Interviewer: What is the target?

Designer: A DUF4248 domain-containing protein from Spirosoma arboris, or possibly one domain of it.

Interviewer: Here is its sequence: MALYKYRACFMTDIAKRAGYNDVTLFQCCLTPDDWIEMIKLGWVPYRKKMNPPVVQYLMDKFVPGYDH

And the starting nanobody, numbered sequentially rather than by an antibody scheme: QVQLVESGGGLVQAGGSLRLSCAASGSTFSIFFMGWYRQAPGKQRDFLAVIVNNGYTVYADSVKGRFTISRDNAKNTAYLQMNSLKVEDTAVYYCAAFTYGPYIEDYWGQGTQVTVSS

Modelled complex:
Amino acid sequence: MALYKYRACFMTDIAKRAGYNDVTLFQCCLTPDDWIEMIKLGWVPYRKKMNPPVVQYLMDKFVPGYDH
Amino acid sequence: QVQLVESGGGLVQAGGSLRLSCAASGSTFSIFFMGWYRQAPGKQRDFLAVIVNNGYTVYADSVKGRFTISRDNAKNTAYLQMNSLKVEDTAVYYCAAFTYGPYIEDYWGQGTQVTVSS
């Protein structure tokens, strides 16, 4: 059974937690390999919230030690 | 900036095959991820497959092994080969093009109807 530390949320939520006021600036930090990995984990364009596996990937990489 | 036109939909018997095409115009095709989605009446749009500009592919579990996405950058066209079709595959099928990076943009075609009869 897969257990994820984070619930579904928006890219803007992750950007804010990483210290960005502008989600576009945060997205500049994502490499093509990051986008491919996100797609593998279930990210799709047009989806309002990212599923927990995608959120966990981004939080683990860009917001290590997030408490809440 | 990008216009997408789907074709190849129609009526097919269960167990049959169809090949959908998505012709792109207006921008450099090679910078886009290309995807296929579908929407049955009263349901949310479902992800089916995506092909990255380097050729890597991802499939939804429900279609893995039956559907194959491909692209021909010289023809600015993406394809969805659908085999072993089932009645539950009946939907409007949409082609999408999207970018990655600081400005995520997505473009959608008008959709093509696929109807699978038993």

Where is the site?

Designer: It spans helical target residues, including Thr24, Gln27, Cys28, Trp35, Ile36 and Ile39, and a loop from Trp43 to Tyr46. All structures and binding changes here are computed, not measured.

Interviewer: The first trial mutates the binder's Phe98 to Met, in CDR3. What happens?

Designer: Predicted binding is essentially unchanged. Neither the ring nor the flexible chain gives a reliable placement on the target, so the starting design remains the running best.

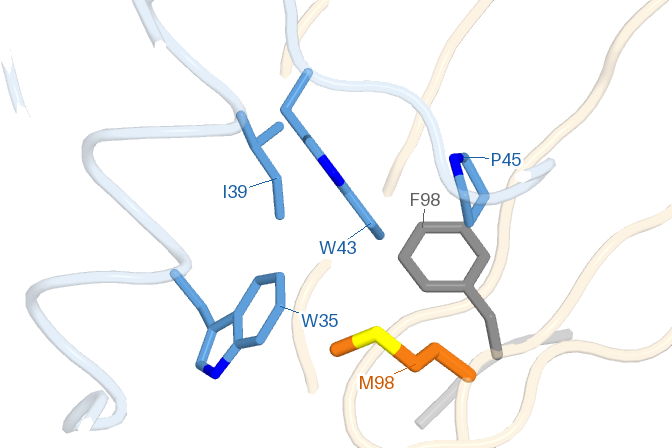
Phe98 to Met, with the old side chain gray, the new orange, and target Trp35, Ile39, Trp43 and Pro45 blue. Each close-up shows one of several predicted models, with close polar atoms joined by dashes; the discussion ignores those that don't recur across predictions.

Interviewer: Next come Val52 to Pro and Tyr56 to Phe in CDR2, with Gly101 to Asp in CDR3.

Designer: Computed binding goes down. The pose is still uncertain, so contacts cannot explain why. All are dropped.

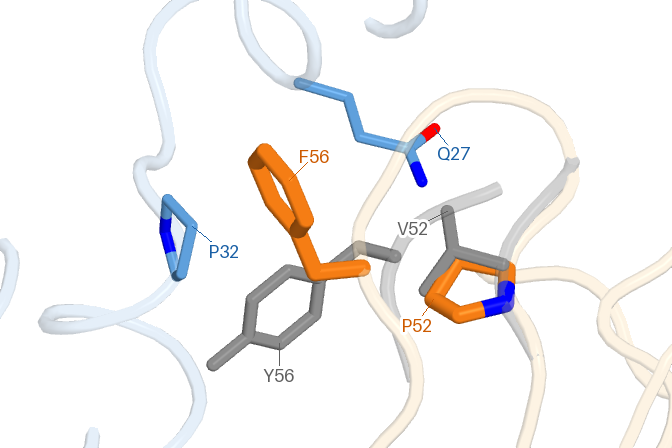
Tyr56 to Phe and Val52 to Pro, the old binder overlaid on the new pose, with target Gln27 and Pro32.

Interviewer: What about Tyr56 to Glu with Asp106 to Val, in CDR3?

Designer: The modelled interface improves greatly, making this the running best. A credible pose appears. The binder's Val106 rests on target Pro45, a nonpolar ring that plausibly suits valine better than a charged aspartate. Glu56 lies against target Ile36, though near the like charge of Asp33. Neither mutation can be credited alone.

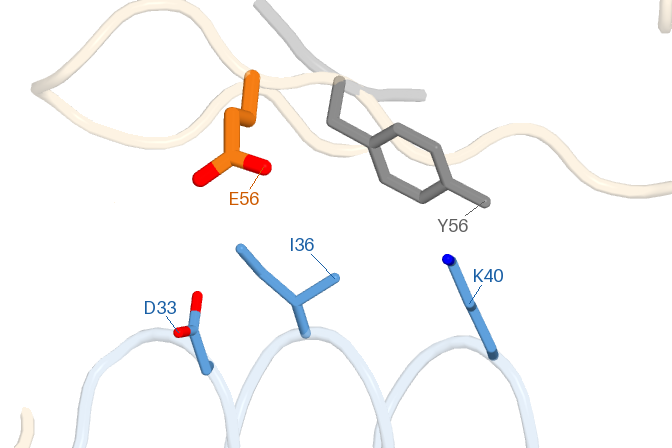
Tyr56 to Glu, with target Asp33, Ile36 and Lys40.

Interviewer: And Val52 to Asp?

Designer: Predicted binding is improved, and the mutation is kept. Both side chains touch target Ile36, but now the binder's Phe33 and Val58 reach it too. Aspartate is no natural partner for isoleucine, so the benefit may come from those neighbours settling closer.

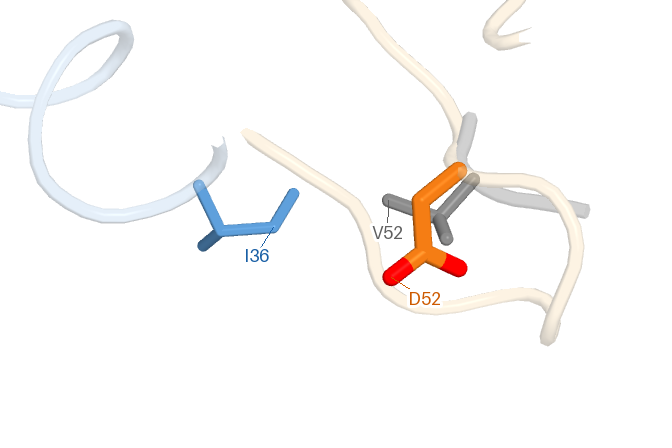
Val52 to Asp, with target Ile36.

Interviewer: Then Phe33 to Ile in CDR1, with Gly101 to Leu and Tyr103 to Leu in CDR3?

Designer: That is a much poorer predicted binder, with no dependable pose. In the running best, Phe33 covers target Pro32, Trp35, Ile36 and Ile39, Tyr103 meets Thr24, and Gly101 grazes Gln27 and Cys28. Losing the broad rings may matter, as may crowding at 101.

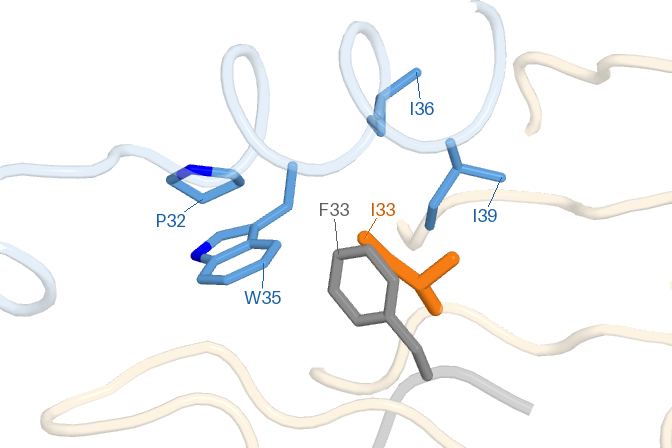
Phe33 to Ile, with target Pro32, Trp35, Ile36 and Ile39.

Interviewer: How does Gly101 to Phe fare alone?

Designer: It comes out behind in the prediction. The ring reaches target Cys28, and binder Glu56 gains a salt bridge with Lys40. But binder Pro102 loses Cys28 and its hydrogen bond to Gln27's backbone region of contact, while Ile104 trades packing on Gln27 for a backbone hydrogen bond and contact with Trp43. Bulk seems to displace the loop, so glycine stays.

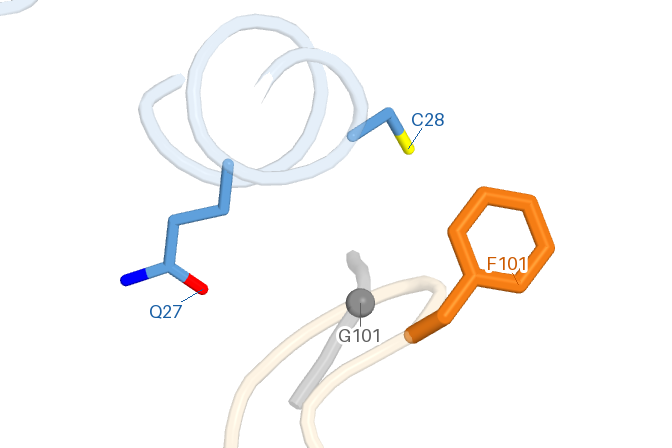
Gly101 to Phe, with target Gln27 and Cys28.

Interviewer: And next door, Pro102 to Lys?

Designer: Computed binding holds about level. Lysine keeps the contact with target Cys28 and the backbone hydrogen bond to Gln27, and also reaches Thr24. Proline's rigidity appears dispensable, but the running best stands.

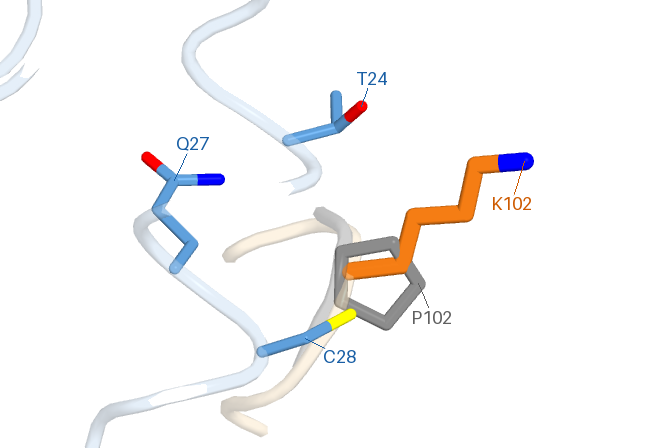
Pro102 to Lys, with target Thr24, Gln27 and Cys28.

Interviewer: What of Phe98 to Leu with Gly101 to His?

Designer: The modelled interface deteriorates sharply. Leu98 keeps target Trp43 but swaps Ile39 for Trp35, and His101 finds no lasting partner. Binder Tyr100 gains a hydrogen bond to the backbone of target Cys28 but leaves Pro32; Pro102 loses its bond to Gln27, and Asp52 leaves Ile36. Again, a larger residue at 101 may disturb the loop.

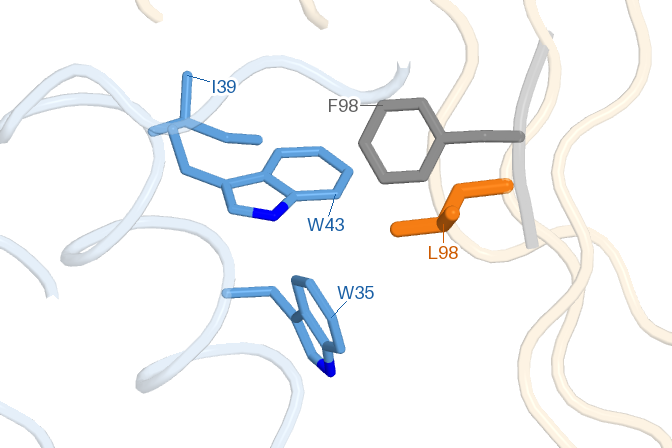
Phe98 to Leu, with target Trp35, Ile39 and Trp43.

Interviewer: Now Phe29 to Ser in CDR1, Val58 to Ile in CDR2, and Val106 back to Asp.

Designer: Predicted binding is greatly reduced, and the placement becomes uncertain. Phe29 has no steady target contact to lose, whereas Val58 sits against target Ile36, Ile39 and Lys40. Returning a charge beside target Pro45 is a plausible cause, though it is not isolated.

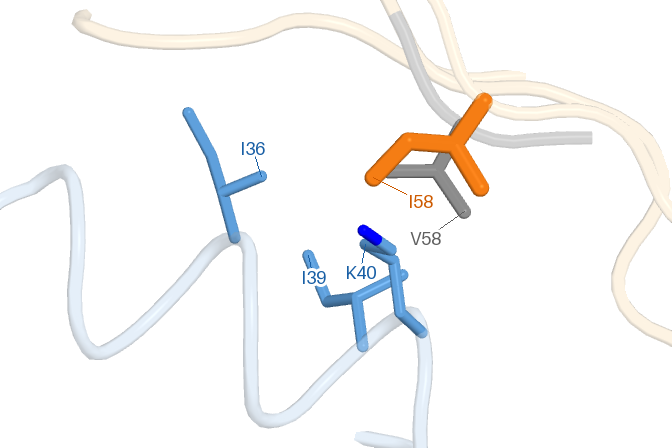
Val58 to Ile, with target Ile36, Ile39 and Lys40.

Interviewer: Within CDR3, what about Tyr100 to His, Tyr103 to Glu and Ile104 to Pro?

Designer: They come out far behind in the prediction. His100 keeps target Trp35 but not Pro32, Glu103 lets go of Thr24, and Pro104 exchanges Gln27 for Trp43. The pose shifts: binder Tyr37 leaves target Pro45 and Tyr46, Phe33 leaves Ile39, and Asp52 approaches the negative Asp33. New contacts with target Ile36 and Lys40 apparently cannot compensate.

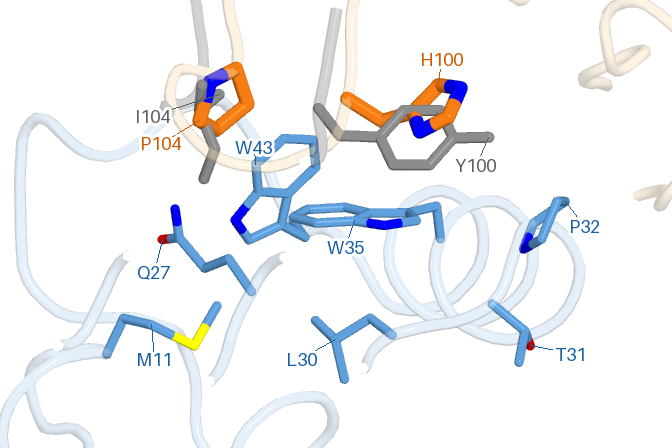
Ile104 to Pro and Tyr100 to His, with target residues including Gln27, Pro32, Trp35 and Trp43.

Interviewer: And Tyr100 to Asn by itself?

Designer: Computed binding falls steeply, and no reliable pose remains. Tyrosine lies against target Pro32 and Trp35, and a small polar amide probably serves that nonpolar surface badly.

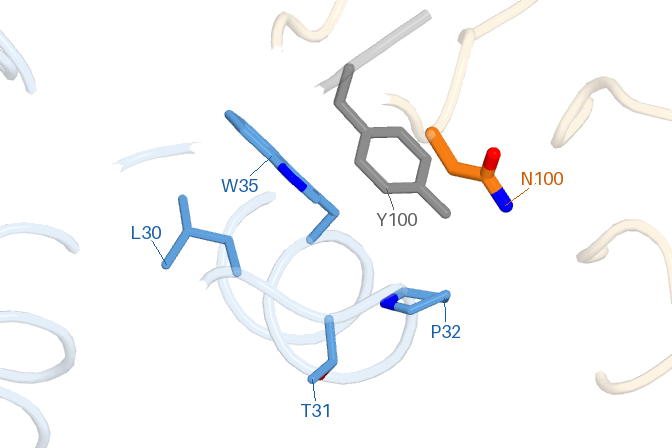
Tyr100 to Asn, with target Leu30, Thr31, Pro32 and Trp35.

Interviewer: What about Tyr100 to Leu, Tyr103 to Asn and Val106 to Lys?

Designer: The result is a far poorer predicted binder that cannot be placed with confidence. The mutations replace the partners of target Pro32, Trp35, Thr24 and Pro45 at once. A charge at 106 is again suspect, but the blame cannot be divided.

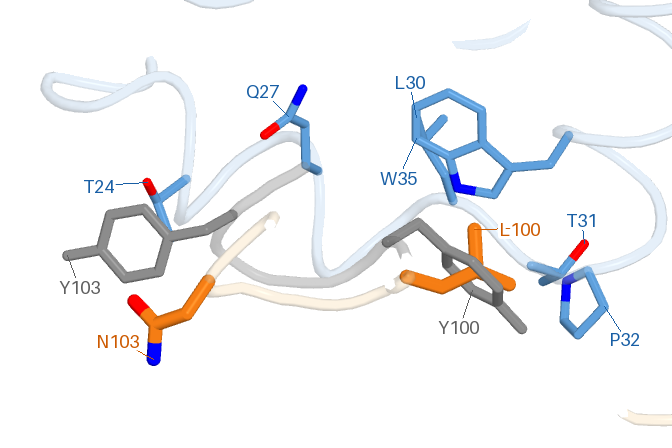
Tyr100 to Leu and Tyr103 to Asn, with target residues including Thr24, Pro32 and Trp35.

Interviewer: Then Pro102 to Phe with Ile104 to Val?

Designer: Predicted binding is heavily reduced, and the pose turns doubtful. Ile104 spans target Gln27 and Trp35, and the shorter valine may underfill that space. The ring at 102 could also fit poorly beside target Cys28.

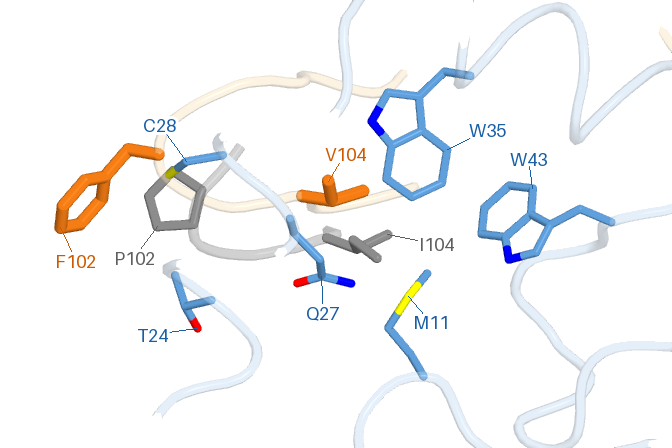
Ile104 to Val and Pro102 to Phe, with target residues including Gln27, Cys28 and Trp35.

Interviewer: And Phe33 to Trp, Pro102 to Glu and Ile104 to Leu?

Designer: The modelled interface deteriorates badly, leaving no trustworthy placement. Tryptophan may be too large for Phe33's spot on the target helix, leucine branches differently from isoleucine, and glutamate brings charge near target Cys28. Any could be responsible.

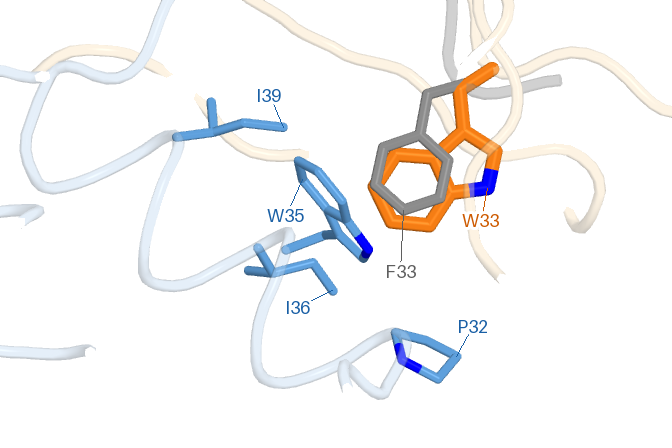
Phe33 to Trp, with target Pro32, Trp35, Ile36 and Ile39.

Interviewer: How about Asp52 to Ala, Tyr100 to Thr and Pro102 to Leu?

Designer: This is a better predicted binder and becomes the running best. Leu102 keeps target Cys28 and the backbone hydrogen bond to Gln27, adding Thr24. Thr100 holds Trp35 without Pro32, so a ring is not essential there; its methyl group may supply what asparagine lacks. Ala52 only brushes Ile36. Binder Phe33 loses Pro32 and Ile36, and Phe47 loses a backbone hydrogen bond to Tyr46. The contacts alone do not explain the gain, which belongs to the combination.

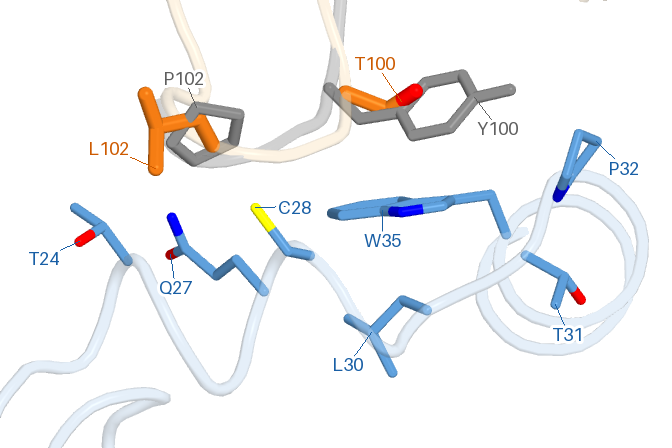
Pro102 to Leu and Tyr100 to Thr, with target residues including Thr24, Gln27, Cys28 and Trp35.

Interviewer: And Leu102 to Tyr with Val106 to Ala?

Designer: Computed binding drops a long way. Tyr102 keeps leucine's contacts, and binder Ile104 adds target Trp43, but Ala106 hardly reaches Pro45. That thinner packing is the likelier cause, although tyrosine cannot be cleared.

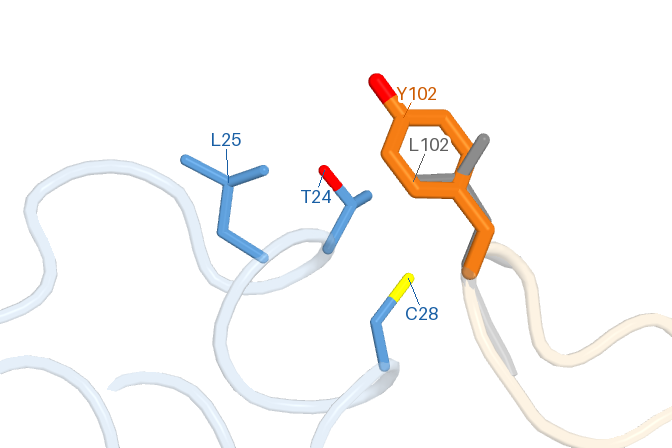
Leu102 to Tyr, with target Thr24, Leu25 and Cys28.

Interviewer: Which design is best overall?

Designer: The one carrying Val52 to Ala, Tyr56 to Glu, Tyr100 to Thr, Pro102 to Leu and Asp106 to Val. It has a confident modelled interface and is a far better predicted binder than the start.

Its sequence is: QVQLVESGGGLVQAGGSLRLSCAASGSTFSIFFMGWYRQAPGKQRDFLAVIANNGETVYADSVKGRFTISRDNAKNTAYLQMNSLKVEDTAVYYCAAFTTGLYIEVYWGQGTQVTVSS

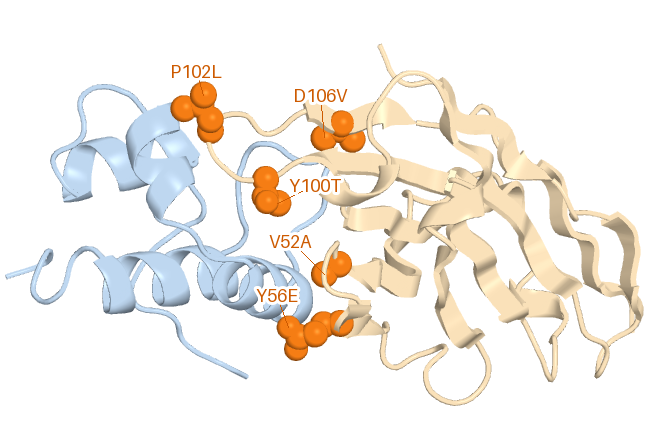
The final complex, with the target pale blue, the binder pale orange, and side chains that differ from the start as orange spheres.

Interviewer: So what does this target want from a binder?

Designer: The predictions favor mostly nonpolar coverage. At the target's Pro45 and Tyr46, that means binder Val106 with framework Tyr37, Arg45 and Trp108, while Phe98 meets Trp43. Around target Trp35, Ile36 and Ile39, they favor the binder's aromatic Phe33 and Phe47 and its branched Val50, Val58, Thr100 and Ile104, with Glu56 alongside. Near target Thr24, Gln27 and Cys28, they favor Tyr103 and a residue such as Leu102 that preserves the backbone hydrogen bond.

The clearest things to avoid are bulk at binder position 101 and asparagine at 100. Charge or a smaller side chain at 106, and replacing Phe33, Tyr103 or Ile104, also look unfavorable, though that evidence comes only from combined mutations.